Interviewer: How does a small protein hold a surface that is greasy with tryptophan in one place and studded with charge in the next? That is the problem posed by our target, a DUF922 domain-containing protein from Saccharospirillum. Structures and outcomes here are all computed: the verdicts come from predicted interfaces, not measured affinities, so whether any design truly binds is unknown.
The target sequence: MKGMSVVLLAFMSTAVWAQVHTELDWQPYPVRLAEGETLAEALDRSSPIRQRALVYHATTDWQVQWRFWWQNSDHGCVIERVRTDVTVQIQLPELVDGTAAQQAEFSDYREALRVHEEGHQQFALEAGEAIDRALQQLPPASNCRALEVDANALGHHILERVREREFDYDRRTNHGETQGAWME
The 68-residue starting binder: MKKKRVWRSILLSKEPVEDDDEDTSDSVVVTVVGSSLDPDLMLSIVNVKVNGVVTERRPLFYLEEVEE

This is the structural model for those sequences.
């Protein structure tokens, strides 16, 4: 009834494109209630996530790294090997005190935040897979400097297109609110 | 008004670049970072490695929205 060990490995890497190396790092931050604070007030005060004078309760930071090796030949310069790495860091709040009712309300909000931030993670993973595949199929260039220009332009182009879709995701979900990530 | 994104270069940072040095062969490593909090931000660093040592570092890139 199961081929569990092999299937489990495929789940983490997707069976088709297991050559992209990925790492996910969860970075919780503590939220503590002061006397008389609502959960929303405690979140706003406790969050370390600030940008342009706004406070955010969660964030997804990503890094995509592609590395390629070339072979210089009579027919120009060609990609010999590609390695692509994706690192994702998600910051989410954790309520460290409060009543059982406050913990339950917080848990619902945190789960909605997680779902939203995992949406951002999926775009980063998609970009890494697309870049790795595209670079492995990069046509030869007349020289290795030209190969580098072609490879890096392609990688950046793919990231730009995926980022546009990631921006659309935030617009469609109203930064997670349609997924339940809202608090008064 | 219409907006579009264009690549912009910025002056190189003096900040060290983290790199995987499992392989000493000649290669190019490109690192791009971004955040869900700023959809217009993509910082890009290109490192050229020769014999496992970074010998060339190119300017950071980012996407910038401009008016058309």
């Amino acid at each position: 009834m199961k081929g569990m060990s092999v299937v489990l490995l495929a789940f983490m890497s997707t069976a088709v494109w297991a050559q992209v190396h990925t790492e996910l790092d969860w970075q919780p931050y503590p939220v503590r209630l002061a006397e008389g604070e609502t959960l929303a007030e405690a979140l706003d005060r406790s969050s370390p996530i600030r940008q342009r004078a706004l406070v955010y309760h969660a964030t997804t930071d990503w890094q995509v790294q592609w590395r390629f090796w070339w072979q210089n030949s009579d027919h120009g310069c060609v990609i010999e090997r590609v390695r692509t790495d994706v690192t994702v860091q998600i910051q989410l709040p954790e309520l460290v005190d409060g009543t059982a009712a406050q913990q339950a309300e917080f848990s619902d909000y945190r789960e909605a935040l997680r779902v939203h931030e995992e949406g951002h993670q999926q775009f980063a993973l998609e970009a890494g897979e697309a870049i790795d595949r595209a670079l492995q199929q990069l046509p030869p260039a007349s020289n290795c400097r030209a190969l580098e220009v072609d490879a890096n332009a392609l990688g950046h182009h793919i990231l730009e297109r995926v980022r546009e879709r990631e921006f659309d995701y935030d617009r469609r979900t109203n930064h997670g609110e349609t997924q339940g990530a809202w608090m008064e | 008004m219409k907006k579009k994104r264009v690549w912009r270069s910025i002056l190189l940072s003096k900040e060290p670049v983290e790199d995987d040095d499992e392989d000493t062969s000649d290669s190019v490593v490109v690192t791009v970072v971004g955040s869900s909090l700023d959809p217009d931000l993509m910082l890009s660093i290109v490192n050229v490695k020769v014999n496992g040592v970074v010998t060339e570092r190119r300017p950071l890139f980012y996407l910038e929205e401009v008016e058309e």

Designer: The target offers a strand, roughly Thr60 to Trp70, flanked by helices carrying both acids and arginines. In the starting model, the binder's strand from Ser27 to Ser36 pairs with it, backbone to backbone. Around that core, binder Asp23 meets target Arg81, Asp38 meets Arg52, and Arg58 meets Glu148. This design is the first current lead.

Interviewer: Does glutamate 18 to asparagine disrupt the binder's association with the target?

Designer: No, predicted association is essentially unaffected, and the current lead stays. Glu18 sits in a loop, only grazing target Gln65, and Asn18 has no steady contact. Losing a charge there probably matters little because so little rested on it.

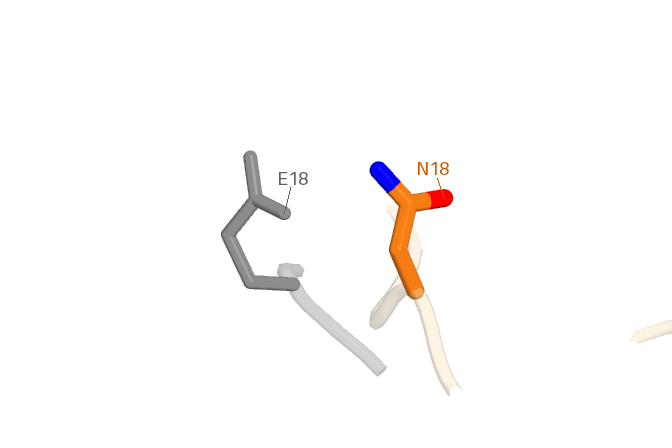
Glutamate 18 (gray) to asparagine (orange), the old binder laid onto the new pose, with no target residue (blue) close enough to be drawn. In every panel, a dashed line is a polar contact in that particular model; the discussion ignores those that don't recur across predictions.

Interviewer: True or false: aspartate 20 to glutamate plus methionine 42 to leucine makes a weaker binder?

Designer: False; predicted binding barely shifts, and neither change is kept. Loop residue 20 has no steady contact as glutamate. On strand 3, Met42 touches target Trp62, Leu159 and Arg163, while Leu42 keeps only Leu159. Leu41 also loses its backbone hydrogen bond to Arg163. Leucine is still greasy, which may be why the trimmed contact is tolerated.

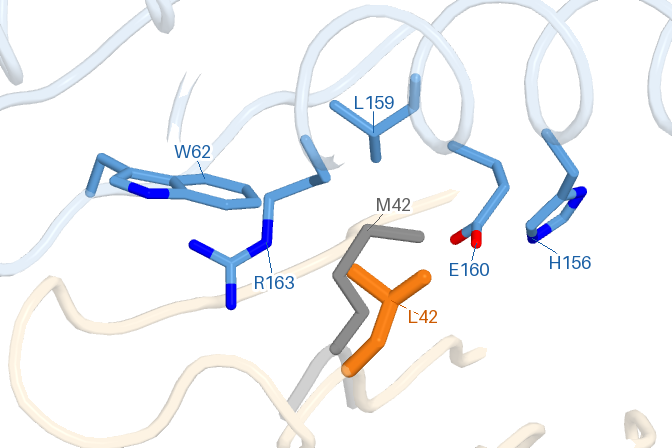
Methionine 42 to leucine, beside target Trp62, His156, Leu159, Glu160 and Arg163.

Interviewer: What happens to binding when the binder carries threonine 31 to glutamate?

Designer: Binding probably deteriorates, by a large margin, so the current lead stands. On central strand 2, Thr31 packs against target Gln63 and hydrogen-bonds to Gln65. With Glu31, the model settles on no trustworthy arrangement. A likely reason is that a larger, charged side chain replaces a small neutral one between two uncharged glutamines.

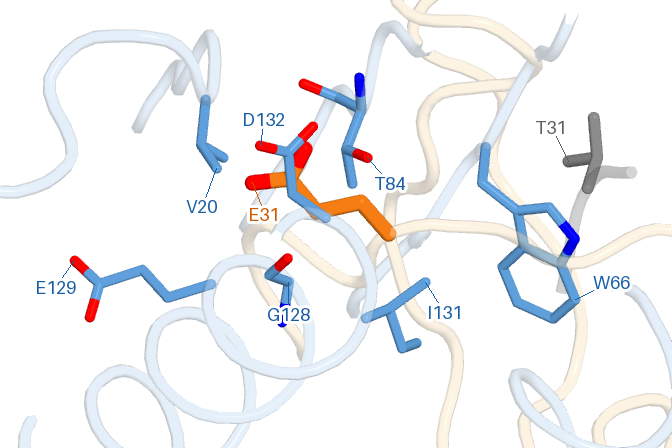
Threonine 31 to glutamate, laid onto the earlier design's pose, with target Trp66, Glu129 and Asp132 among the residues drawn.

Interviewer: Tell me whether the arginine 58 to phenylalanine mutant gains or loses affinity.

Designer: It loses affinity, and heavily, by prediction; Arg58 stays. From strand 4, Arg58 forms a salt bridge with target Glu148, despite lying near the like-charged Arg145. Phenylalanine has no charge to offer Glu148, which plausibly explains the loss, though the mutant's pose is too uncertain to read contacts from.

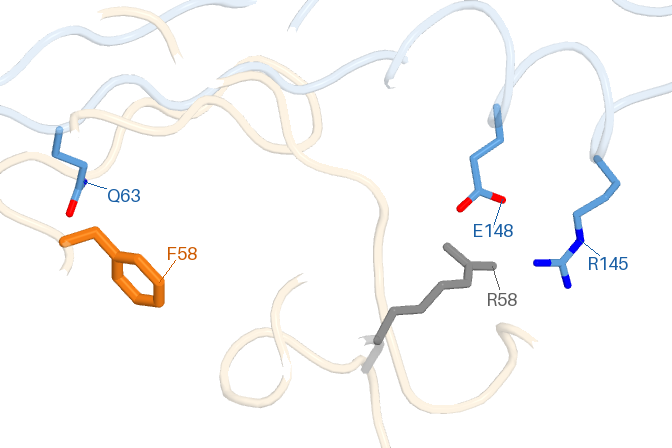
Arginine 58 to phenylalanine, laid onto the earlier design's pose, near target Gln63, Arg145 and Glu148.

Interviewer: Does valine 30 to tyrosine weaken or strengthen the binder's grip?

Designer: It weakens it, the model predicts, so valine is retained. Val30 is mid-strand, sharing backbone hydrogen bonds with target Trp66 and packing against its side chain. The tyrosine mutant gives no dependable pose. Tyrosine is much bulkier, so crowding is a reasonable suspicion, not a demonstrated cause.

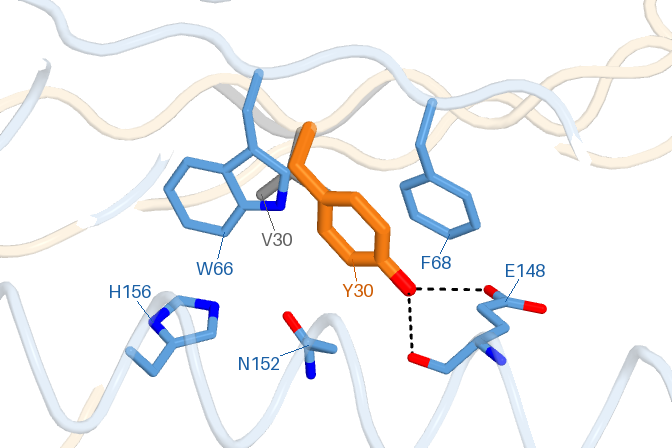
Valine 30 to tyrosine, near target Trp66, Phe68, Glu148, Asn152 and His156.

Interviewer: I'm thinking about valine 29 to threonine together with phenylalanine 61 to leucine. Worth it?

Designer: Probably, yes: a plain gain is predicted, and this pair becomes the current lead. Thr29, on strand 2, keeps Val29's contacts with target Gln65 and Arg67, where a more polar side chain may suit the neighbours better. Residue 61, on strand 4, has no steady contact either way. Nearby, Glu22 takes over from Asp23 in pairing with Arg81, and Ile10 reaches Gln51. The changes came together, so neither can claim the credit.

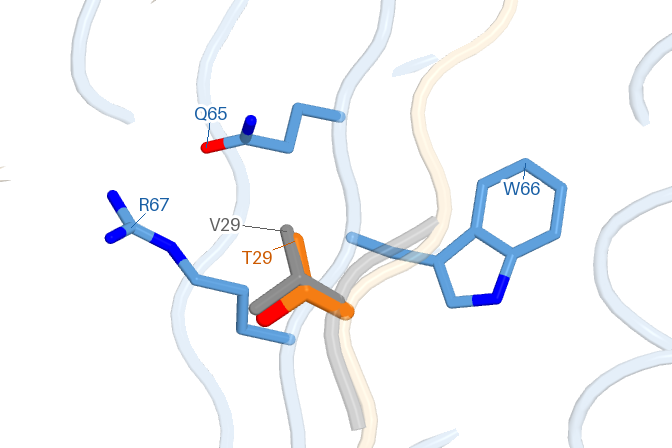
Valine 29 to threonine, beside target Gln65, Trp66 and Arg67.

Interviewer: On that new lead, does serine 27 to tyrosine disrupt association?

Designer: No, the prediction is about level, and Ser27 remains. At the start of strand 2, Ser27 packs on target Trp69; Tyr27 covers Arg67 as well. But the pose shifts, and Glu22 loses its salt bridge with Arg81. The aromatic gain and the lost charge pair may roughly cancel.

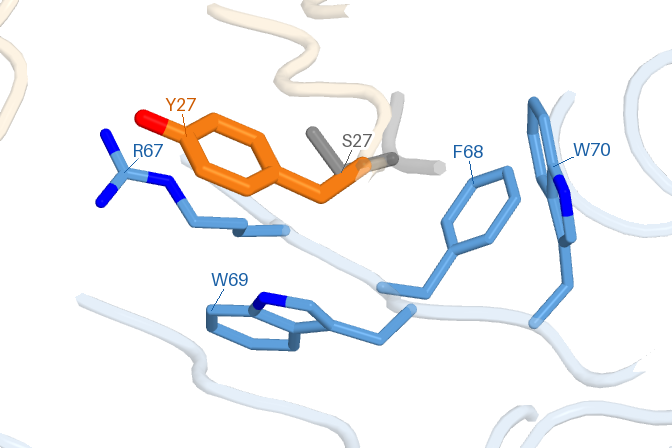
Serine 27 to tyrosine, among target Arg67, Phe68, Trp69 and Trp70.

Interviewer: True or false: glutamate 22 to phenylalanine makes the binder weaker?

Designer: False; it's expected to bind about equally well, so the current lead is unchanged. Loop residue Glu22 packs on target Trp69 and pairs with Arg81 and Arg83. Phe22 gives up those charge pairs and lies against Arg67 and Arg83 instead. Flat aromatic contact with arginine may compensate.

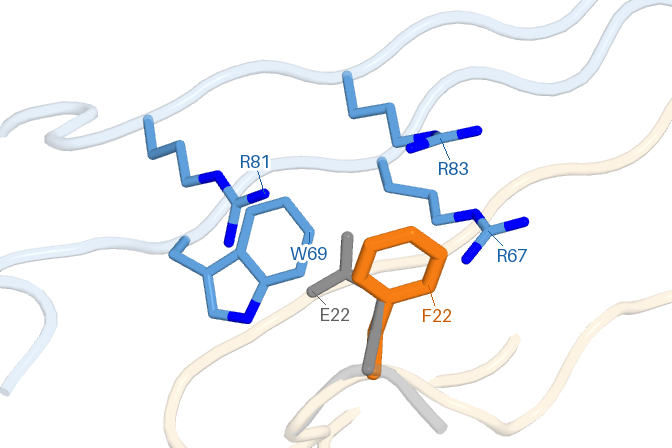
Glutamate 22 to phenylalanine, near target Arg67, Trp69, Arg81 and Arg83.

Interviewer: What happens to binding with valine 32 to alanine?

Designer: Binding probably stays level, and the valine is kept. Val32 sits on strand 2, packing on target Trp66 and Leu159. Ala32 loses that packing but keeps the backbone pairing with Val64. The pose also shifts, bringing Trp7 onto His156 and Asp21 to Arg67, which may offset the smaller side chain.

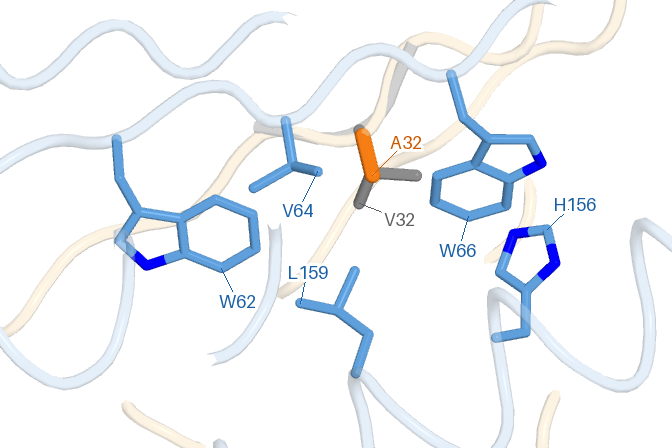
Valine 32 to alanine, facing target Trp62, Val64, Trp66, His156 and Leu159.

Interviewer: Tell me whether aspartate 20 to glutamate with aspartate 26 to glutamate gains or loses affinity.

Designer: It loses affinity, by prediction, and neither change is adopted. Asp26, in the loop before strand 2, shares backbone hydrogen bonds with target Trp70 and packs on it; Glu26 only brushes Trp70 and its neighbours. The longer side chain may fit that turn poorly. Position 20 made the same change earlier, with methionine 42 to leucine, at no predicted cost. That points towards 26 without proving it.

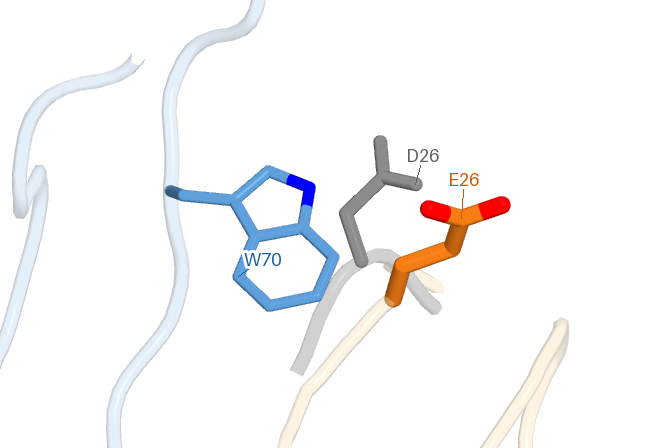
Aspartate 26 to glutamate, beside target Trp70.

Interviewer: Does valine 32 to tyrosine weaken or strengthen the grip?

Designer: It weakens it severely in the prediction, so Val32 stays. Oddly, Tyr32 gains contacts: it touches target Trp62, Leu159 and Arg163, and hydrogen-bonds to Arg163, with the Val64 pairing intact. Glu22 loses Arg81, though Asp23 gains it. The contacts don't account for so large a drop; the tyrosine's bulk is only a suspicion.

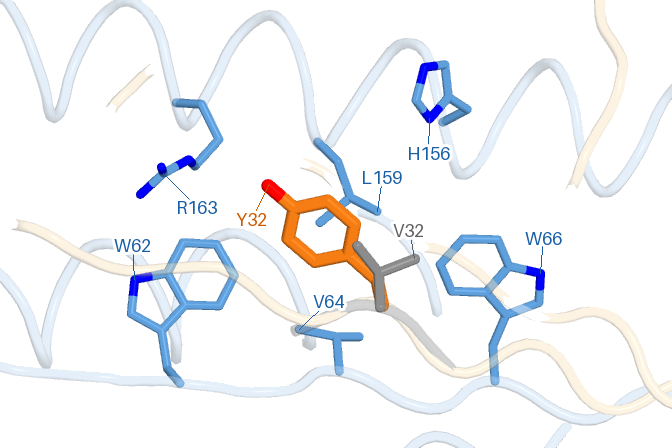
Valine 32 to tyrosine, near target Trp62, Val64, Trp66, His156, Leu159 and Arg163.

Interviewer: Thinking about aspartate 26 to asparagine with valine 32 to isoleucine. Worth it?

Designer: Not for binding; no real change is expected, and the current lead holds. Asn26 keeps the backbone pairing and packing with target Trp70. Ile32 keeps Val32's contacts and adds Trp62. Both replacements are close in size to the originals, which probably explains the tolerance.

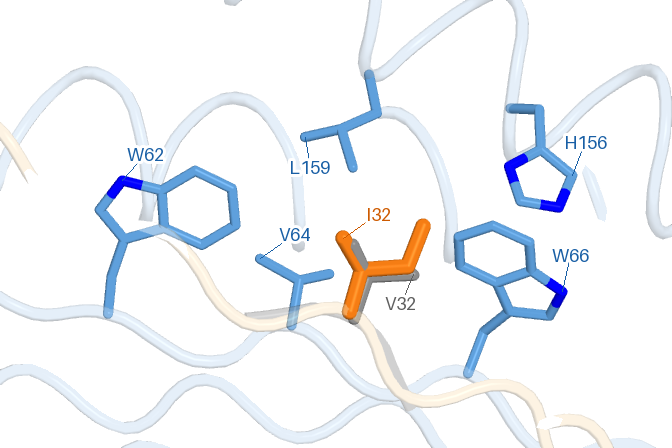
Valine 32 to isoleucine, facing target Trp62, Val64, Trp66, His156 and Leu159.

Interviewer: Does leucine 37 to tyrosine disrupt association?

Designer: Yes, badly, according to the prediction, so leucine is retained. From its loop, Leu37 packs against target Ile49, Gln51, Tyr56 and Thr59. The tyrosine mutant yields no reliable pose. A bigger side chain with a polar hydroxyl may not suit the space leucine fills.

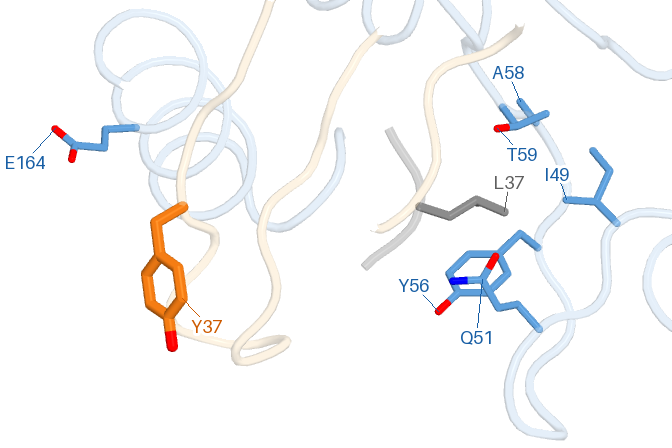
Leucine 37 to tyrosine, laid onto the earlier design's pose, near target Ile49, Gln51, Tyr56, Ala58, Thr59 and Glu164.

Interviewer: True or false: tyrosine 62 to glutamine makes a weaker binder?

Designer: False; predicted binding hardly moves, and Tyr62 stays. On strand 4, Tyr62 packs on target Arg52; Gln62 has no steady contact, and Ile10 lets go of Gln51. These contacts look peripheral, since losing them costs so little.

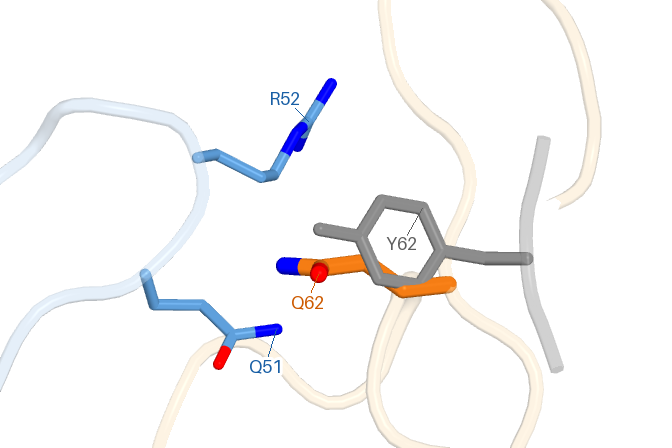
Tyrosine 62 to glutamine, near target Gln51 and Arg52.

Interviewer: What happens to binding with leucine 41 to alanine?

Designer: Binding probably stays level, leaving the current lead in place. Leu41, on strand 3, packs on target Arg52. Ala41 is too small to keep that up, but its backbone hydrogen-bonds to Arg163, a plausible compensation.

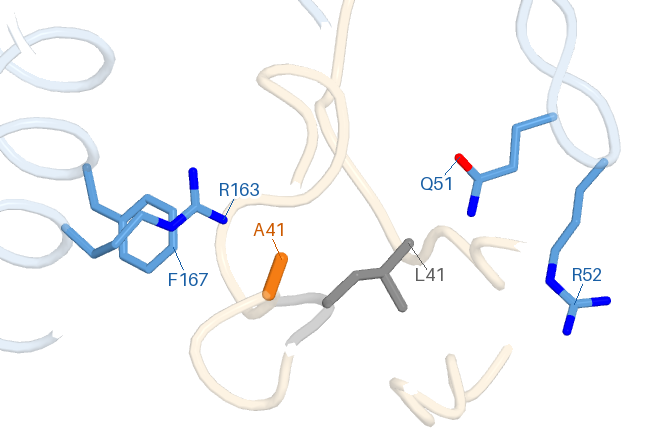
Leucine 41 to alanine, near target Gln51, Arg52, Arg163 and Phe167.

Interviewer: Tell me whether leucine 12 to alanine gains or loses affinity.

Designer: It gains affinity, a plain predicted improvement, and becomes the current lead. Leu12, on strand 1, scarcely reaches target Asp61, and Ala12 touches nothing steadily. The pose shifts: Asp23 now pairs with Arg81 in place of Glu22, and Ser27 hydrogen-bonds to Arg67, while Ile10 loses Gln51. Any benefit seems indirect, and the contacts don't settle its cause.

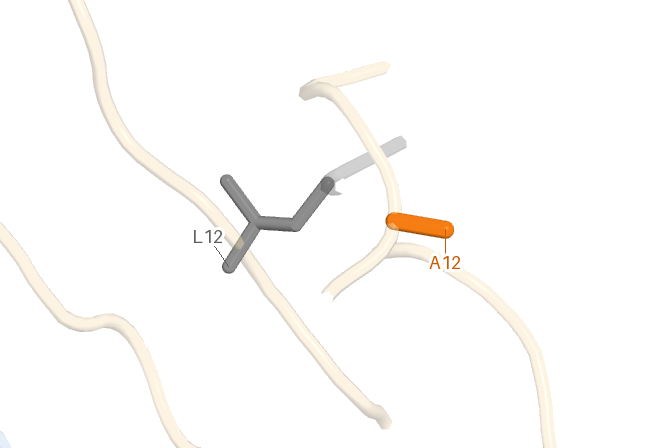
Leucine 12 to alanine, the old binder laid onto the new pose, with no target residue close enough to be drawn.

Interviewer: Building on that, does leucine 61 to phenylalanine weaken or strengthen the grip?

Designer: Neither; the predicted grip is essentially unchanged, so leucine stays. Phe61 does pack on target His156, where Leu61 has no steady contact. One added aromatic contact at this edge seems to be worth little.

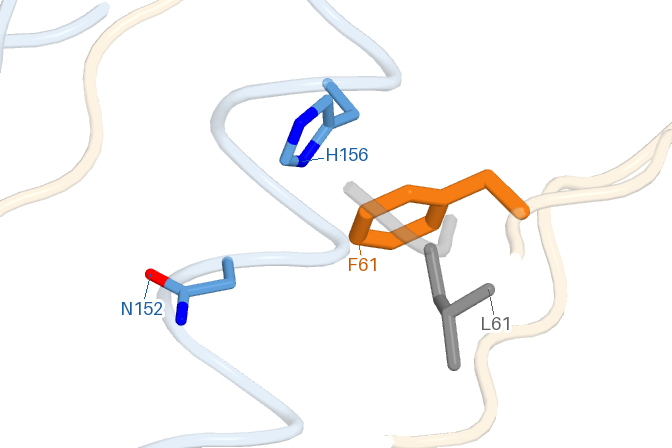
Leucine 61 to phenylalanine, the old binder laid onto the new pose, near target Asn152 and His156.

Interviewer: And proline 59 to phenylalanine, on strand 4. Worth it?

Designer: Probably, yes: a large gain is predicted, and the change is carried forward. Neither Pro59 nor Phe59 touches the target steadily. Elsewhere, Arg5 forms a salt bridge with target Asp168, though close to like-charged Arg171, and Trp7 hydrogen-bonds to the backbone of Glu160. The effect is presumably indirect, through the binder's own shape, but the contacts can't confirm that.

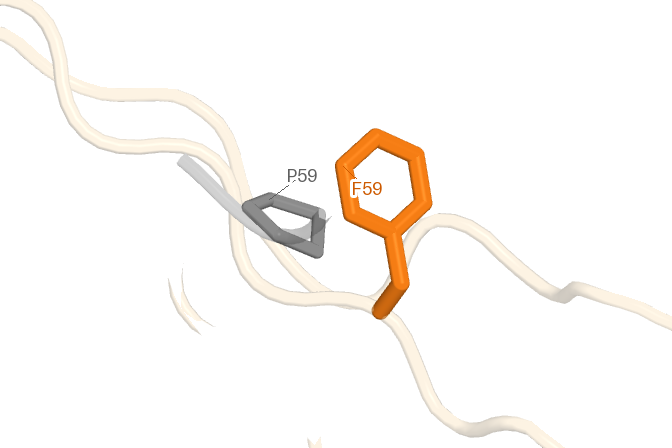
Proline 59 to phenylalanine, with no target residue close enough to be drawn.

Interviewer: So where does the current lead end up?

Designer: This mutant is the best overall, predicted to be far better than the start. It carries threonine 29, leucine 61, alanine 12 and phenylalanine 59.
The final sequence: MKKKRVWRSILASKEPVEDDDEDTSDSVTVTVVGSSLDPDLMLSIVNVKVNGVVTERRFLLYLEEVEE

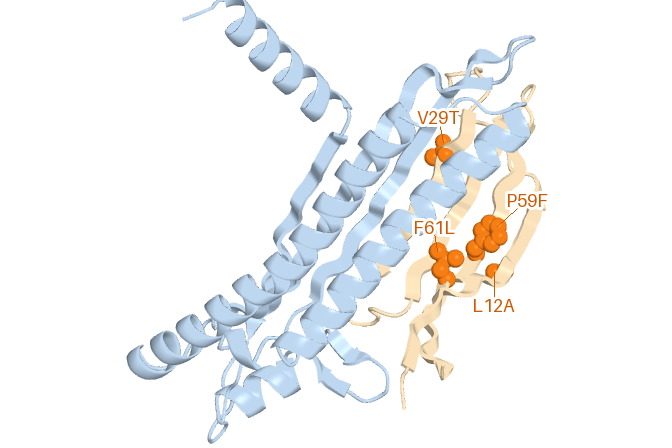
The whole final complex, target pale blue and binder pale orange, with the side chains that differ from the start as orange spheres.

Interviewer: What does this target want from a binder?

Designer: The predictions favor a binder strand, residues 27 to 36, paired with the target's tryptophan-rich strand. Position 30 favors valine over tyrosine. Position 32 accepts valine or alanine, and apparently isoleucine, but not tyrosine. Position 31 favors a small, neutral threonine over glutamate, and position 29 seems comfortable with threonine, though that came paired with another change. Leucine suits 37, where tyrosine fares badly.

Charge belongs where it has a partner: arginine at 58 for Glu148, and an acid near Arg81, although phenylalanine at 22 is tolerated. At 26, aspartate or asparagine looks safer than glutamate, with some doubt because those changes were paired. Positions 18, 41, 61 and 62 look forgiving.

What to avoid is bulk or unmatched charge in the central strand, and judging a change by its own contacts alone. Positions 12 and 59 barely meet the target, yet changes there bring predicted gains.